Target, a reverse transcriptase from Macrosiphini (possibly a single domain of it): MAAAMEHFRERQVDQSYHRRRIQMVHGEVSYHLAQVLTGHGCFGTYLHKYCNQATDACAQCGTTPDTPEHAVFQCDAWHKWRTEACVYLEVDNITPENTTAIMLSSTNSWERVNSLFTRIMMCREREERRVQRGGV

Starting design, a 75-residue minibinder: SMSKLQELMLQPKMQKILAKAHDDPEAQELLGEFFDDFVKKYAEKSAKRPLTPEDVEEIFNEGMEKLYKKIEALE

The two are predicted to dock like this:
Amino acid sequence: MAAAMEHFRERQVDQSYHRRRIQMVHGEVSYHLAQVLTGHGCFGTYLHKYCNQATDACAQCGTTPDTPEHAVFQCDAWHKWRTEACVYLEVDNITPENTTAIMLSSTNSWERVNSLFTRIMMCREREERRVQRGGV
Amino acid sequence: SMSKLQELMLQPKMQKILAKAHDDPEAQELLGEFFDDFVKKYAEKSAKRPLTPEDVEEIFNEGMEKLYKKIEALE
């Protein structure tokens, strides 16, 4: 009951600001998943090799190389979010070796892991844009 | 390292799809429909018996052919 009322309240607030947020999330979530799976996205290794970034270091924690594996599974900046996902999914951890099995175990698991990846990637993209726009 | 799914995502047709999806929300949504269909078909078949890497590839490539045609139709 309380969860349904909280969801209803959140939807009313969004409509009151006349914002279009719900429909765009699905396509963006799917594109971020594709970026994680291919390594073609906001990763230090990709940006260094293809986009003239000076280093392949992670902007959040300094780790090199900043691979997709580092970004989504290892980076300390996102540790809390990974832990929350693990609690929700009832797994000990989410690793490169078990992620596909977890994602394919149910539609709910698929969506939860994708949400985690998207949240991480959006924050990484925001930081990358800040640096490119002179956010010294 | 990640699974058979990562390997399949690196196919040339998928790379062309992702290039289109980079700045086209309509292509991004088609990609989402592809993933939704993939997960649904995987779940249906895996409920009957364990799936092999070949089963995953078959489901993926069937969806890929449909997705690629839809992406081409956007232009």

The site was a largely helical surface of the target, running from His26 to His40 and taking in Phe73, Pro96, Leu104, Trp110 and their neighbors. The first three of the binder's four helices faced it. Every structure and effect described here came from computational prediction, assessed at the binding interface, and none was measured. Each candidate was compared with the template, meaning the best design up to that point.

The first candidate carried I59L, in binder helix 4, where Ile59 had no consistent contact with the target. The swap was predicted to be harmful. Leu59 stayed away from the target as well, so the contacts did not explain the result, although a differently branched side chain may have fitted less well within the binder.

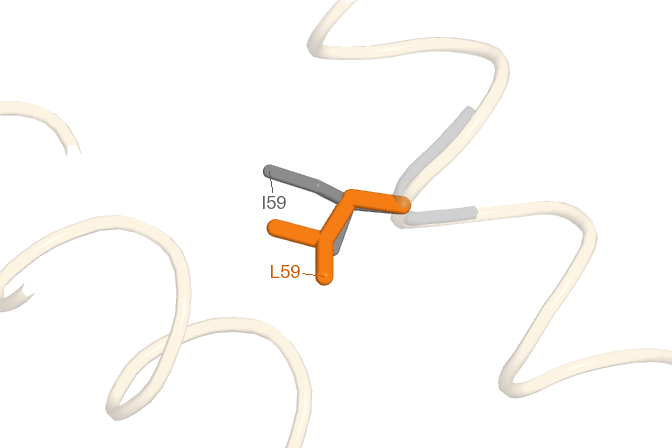
Close-up of I59L, with no target residue near enough to draw; in all close-ups the old side chain is gray, the new one orange and target residues blue. In every panel, a dashed line is a polar contact in that particular model; the text follows the consensus of the predictions, so the two can differ.

Y42L replaced a tyrosine in helix 3 that rested against the target's Leu104. Predicted binding was far weaker, and the complex could not be modelled with confidence. Leucine is hydrophobic but shorter, and it probably could not cover Leu104 as the broad aromatic ring had.

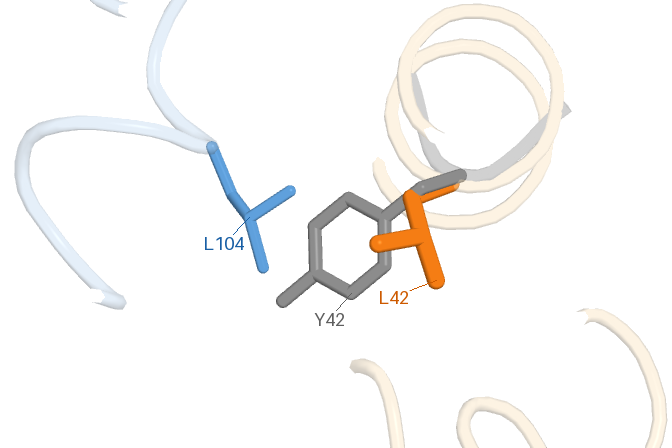
Y42L laid onto the template's pose, beside target Leu104.

In helix 1, L5E changed a leucine that packed against the target's Leu37. This was predicted to be very harmful, leaving no reliable binding pose. Burying a carboxylate against a hydrocarbon side chain strips away its water without supplying a partner, which was the likely cost.

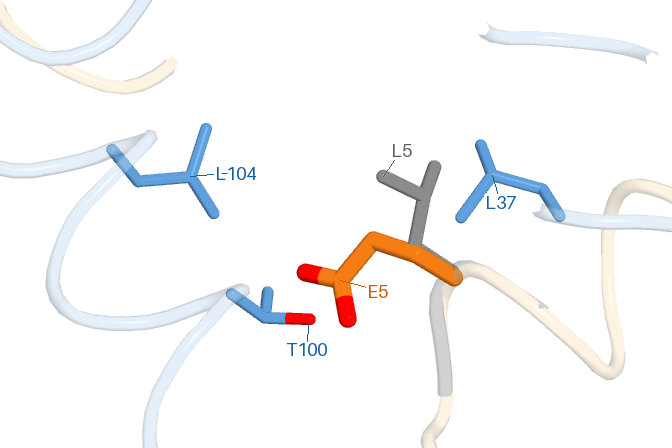
L5E on the template's pose, with target Leu37, Thr100 and Leu104.

G32Y added a side chain in helix 3, where Gly32 only grazed the target's His26 and Ser30. The candidate had much weaker predicted binding and no dependable placement. The glycine's light contact may have reflected a tight approach between helices, with no room for a ring.

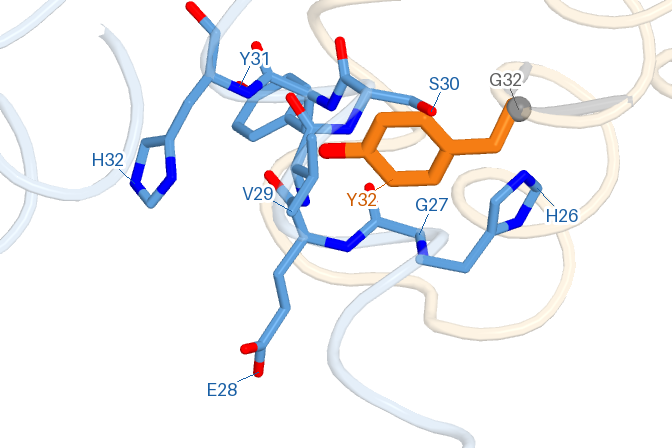
G32Y on the template's pose, with target residues His26 through His32.

Q6N and E33M were made together. Binder Gln6 lay against the target's Leu37 and hydrogen-bonded to its backbone, while binder Glu33 just brushed target His26. The pair was predicted to be strongly harmful, and the pose became uncertain. Asparagine, one carbon shorter, may have fallen short of the backbone, but its effect could not be separated from the loss of charge at position 33.

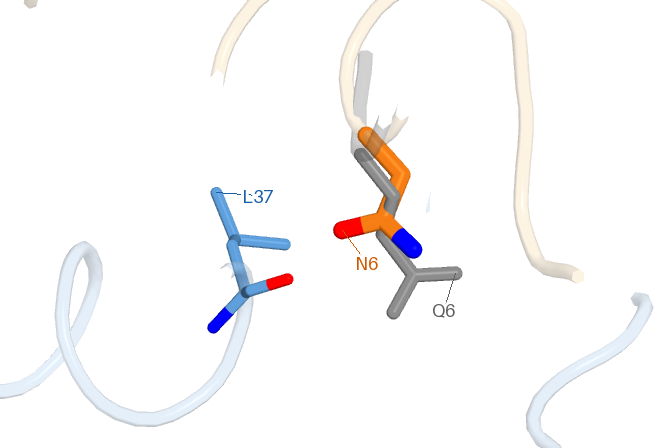
Q6N on the template's pose, next to target Leu37.

Another candidate combined M9L with L31A. The binder's Met9 nestled among target Ala34, Leu37 and Thr38, and its Leu31 sat against target Ser30 and Tyr31. Predicted binding weakened sharply, with no trustworthy pose. Leucine lacks methionine's reach and flexibility, and alanine could have left a cavity, so either swap or both may have spoiled the fit.

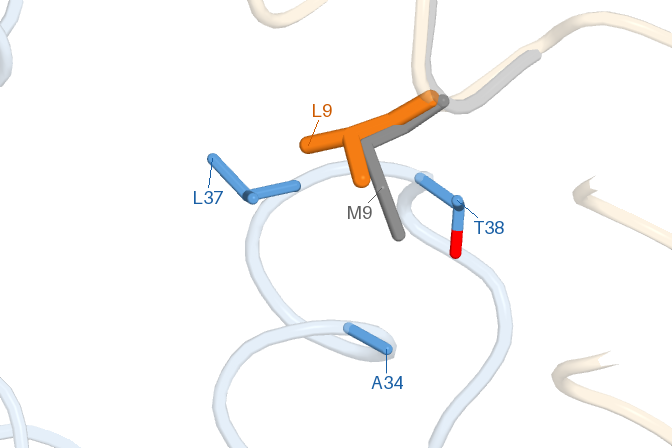
M9L on the template's pose, among target Ala34, Leu37 and Thr38.

L18Y altered helix 2, where Leu18 touched the target's Tyr31 and Ala34. The swap was predicted to do considerable harm, and the binder could not be placed reliably. This spot seemed to suit a medium-sized, nonpolar side chain better than a large ring tipped with a hydroxyl.

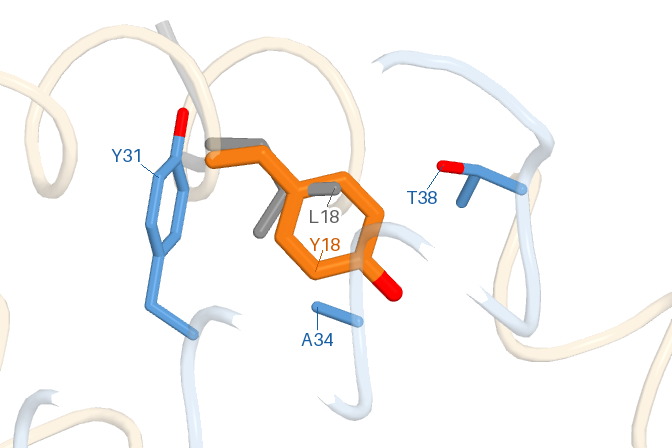
L18Y on the template's pose, with target Tyr31, Ala34 and Thr38.

P25K removed a proline near the start of helix 3 that made no lasting contact with the target. Predicted binding was weaker. Lys25 came only into faint contact with the target's Glu28, despite their opposite charges. Proline often stabilizes the first turn of a helix, and that support may have been worth more than the loose approach.

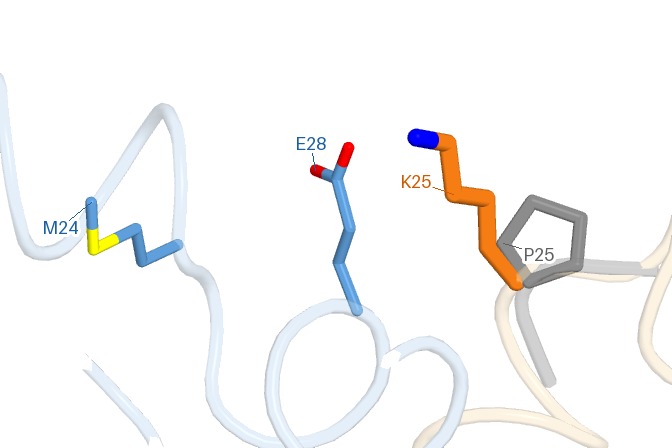
P25K with target Met24 and Glu28.

L31F put a ring in place of the binder leucine that lay against target Ser30 and Tyr31. It was predicted to be markedly harmful. Phe31 met target Tyr31 and Ala34 in a shifted pose, in which binder Met2, Leu18 and Gln28 lost their respective contacts with target Pro96, Tyr31 and Gly27. The extra bulk probably levered the binder out of place. Together with the earlier alanine candidate, this was consistent with a space sized for leucine.

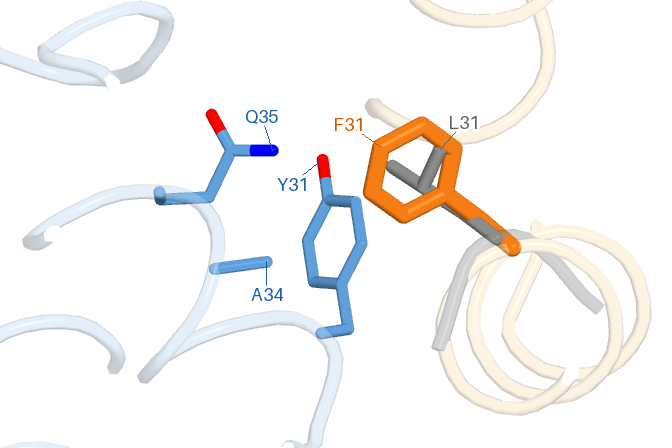
L31F with target Tyr31, Ala34 and Gln35, the template laid onto the new pose.

L18E was paired with F38I, changing the binder leucine beside target Tyr31 and Ala34 and a phenylalanine that leaned on target Leu104. Far weaker binding was predicted. The binder adopted another pose, with Glu18 touching target His40 and hydrogen-bonding to His40 and Tyr46, and Ile38 making no stable contact. The new bonds apparently did not compensate for the lost hydrophobic packing, though neither swap could be blamed alone.

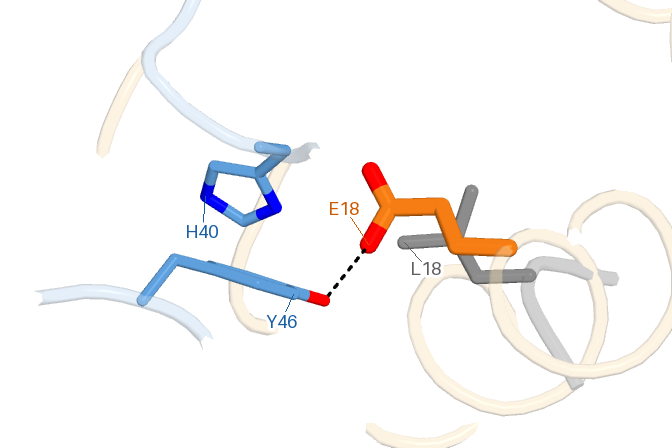
L18E with target His40 and Tyr46, the template laid onto the new pose.

E29K reversed a charge in helix 3. Binder Glu29 lay against the target's His26 and hydrogen-bonded both to it and to the backbone of Gly27. The reversal was predicted to be very harmful. Lys29 scarcely reached Gly27, binder Met9 lost target Thr38, and binder Leu18 and Gln28 lost target Tyr31, although the backbone of binder Ser1 gained a hydrogen bond to target Thr100. A lysine side chain cannot accept hydrogen bonds, so it probably released an anchor that had held the neighboring contacts in place.

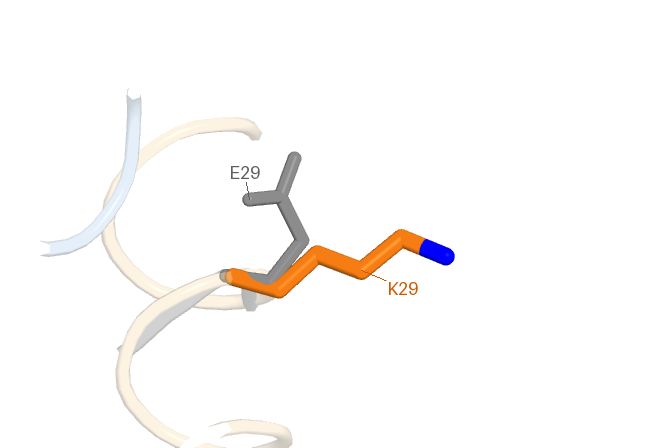
E29K with the template laid onto the new pose and no target residue close enough to draw.

L10S and Q28L came in one candidate. Binder Leu10 touched target Thr38, and binder Gln28 lay along target Gly27 and Tyr31. Predicted binding fell steeply, and no convincing pose emerged. Serine offers less packing surface and supports helices less well, while leucine is branched and nonpolar where glutamine is slender and polar; either change might have been responsible.

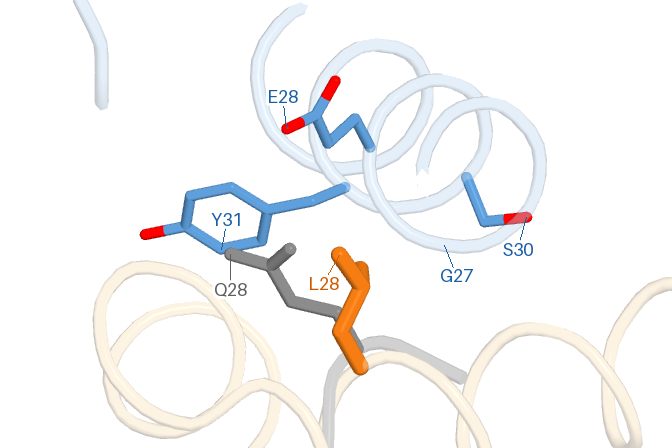
Q28L on the template's pose, with target Gly27, Glu28, Ser30 and Tyr31.

Y42Q placed a polar side chain where the binder's tyrosine met target Leu104. This was predicted to be severely harmful, with the pose again unresolved. Since a nonpolar and a polar replacement had fared alike, the size and flat face of the ring were probably what mattered.

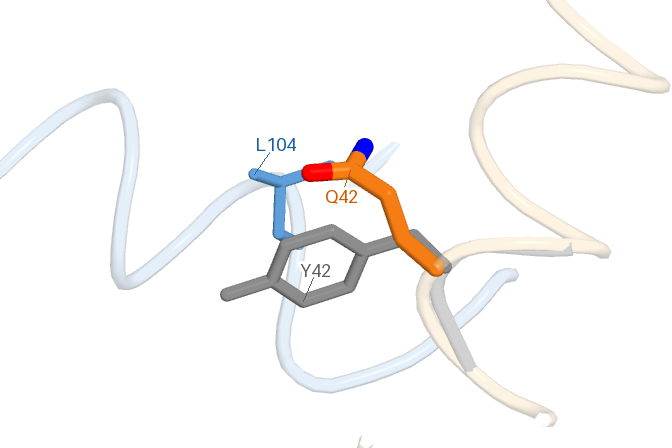
Y42Q on the template's pose, beside target Leu104.

A21L enlarged an alanine in helix 2 that touched the target's Tyr31. Predicted binding was stronger, and this candidate became the template. Leu21 kept the contact with that tyrosine, while binder Leu18 and Leu31 no longer touched it. One well-placed leucine may have covered the ring better than the earlier arrangement had.

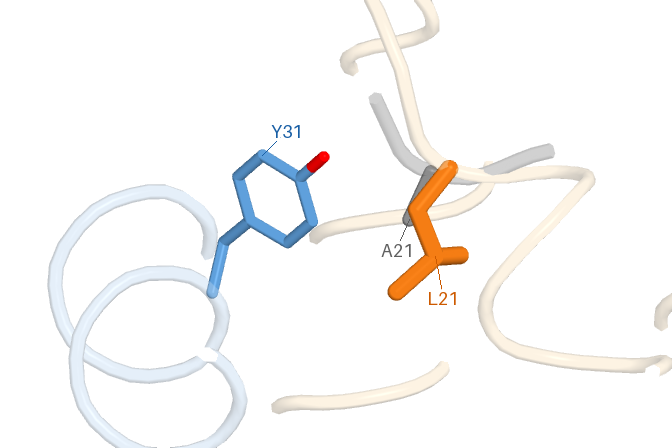
A21L with target Tyr31.

On the new template, K13L replaced a helix 2 lysine that had no regular contact with the target. The swap was predicted to be highly harmful, and confidence in the pose was lost. No interface contact accounted for this; a greasy residue in place of a charged one may have disturbed the binder's own packing.

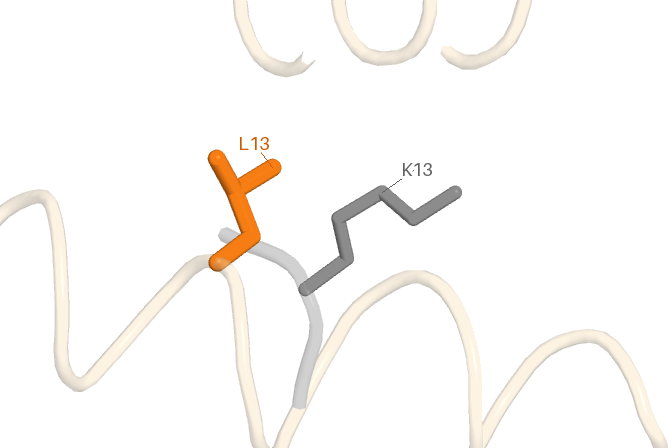
K13L on the template's pose, with no target residue near enough to draw.

K40E and A43Q changed helix 3 at positions where neither Lys40 nor Ala43 held a contact with the target. The pair was predicted to be harmless, with about the same binding, and the template was retained. Glu40 remained out of contact, whereas Gln43 reached the target's Ser106. That contact may have added little, or the charge reversal may have offset it.

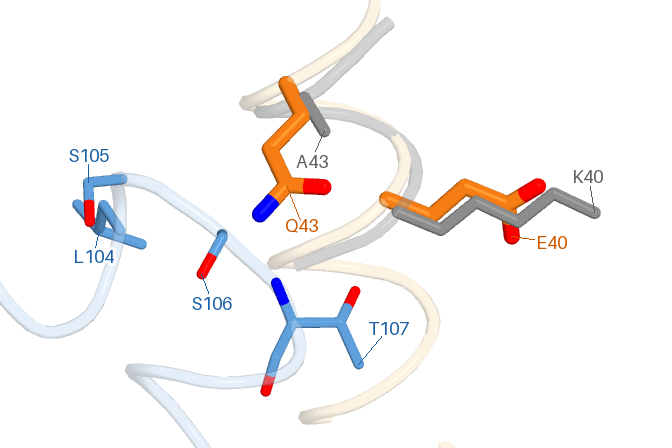
A43Q and K40E with target Leu104, Ser105, Ser106 and Thr107.

A43Q was also combined with D24N, in the loop before helix 3; neither Ala43 nor Asp24 engaged the target consistently. This pair was predicted to be helpful and was carried forward. Asn24 still made no steady contact, but Gln43 hydrogen-bonded to the backbone of the target's Leu104. A long, neutral amide suits an exposed backbone group, making that bond a plausible source of the gain. However, A43Q was never tried alone and had brought no gain alongside K40E, so the credit belonged to the pair.

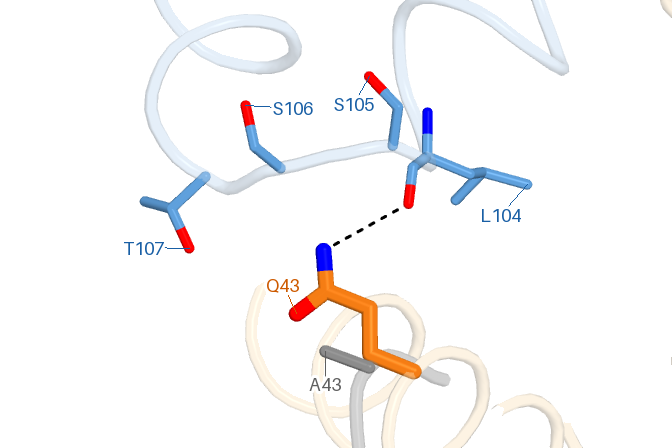
A43Q with target Leu104, Ser105, Ser106 and Thr107.

The best design overall carried A21L, D24N and A43Q. It had a confidently modelled interface and far stronger predicted binding than the starting design.

Final design: SMSKLQELMLQPKMQKILAKLHDNPEAQELLGEFFDDFVKKYQEKSAKRPLTPEDVEEIFNEGMEKLYKKIEALE

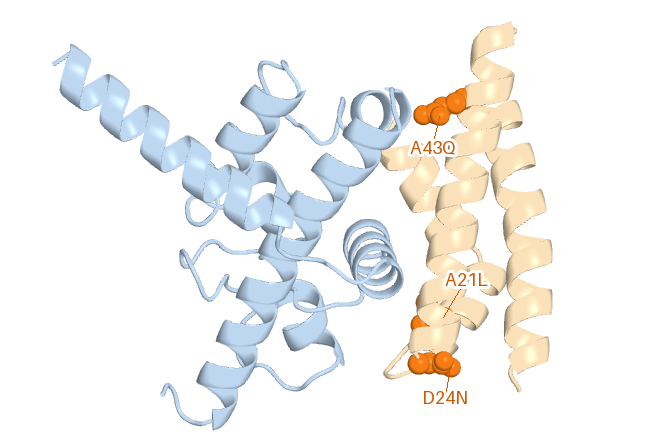
The whole final complex, with the target pale blue, the binder pale orange and the side chains that differ from the start as orange spheres.

Taken together, the predictions favored closely fitted hydrophobic side chains along the target's helices. Target Leu37 was served by binder Leu5 and Met9, Ala34 by Met9 and Leu18, and Ser30 by Leu31. On target Tyr31, leucine at binder position 21 was preferred to alanine, and on target Leu104, the ring of Tyr42 was preferred to leucine or glutamine. Binder Phe35 and Val39 against target Trp110, and Met2 against Phe73 and Pro96, persisted in the final model but were never varied.

Around this packing, the predictions favored polar groups able to reach a partner. These included the hydrogen-bond acceptor Glu29 at target His26 and Gly27, accompanied by the untested Asp36, and, more tentatively, glutamines at binder positions 6 and 43. They disfavored a charge at position 5, rings at 18, 31 or 32, and a positive charge at 29. They also favored keeping Lys13, Pro25 and Ile59, whose replacement weakened predicted binding even though none held a steady contact with the target.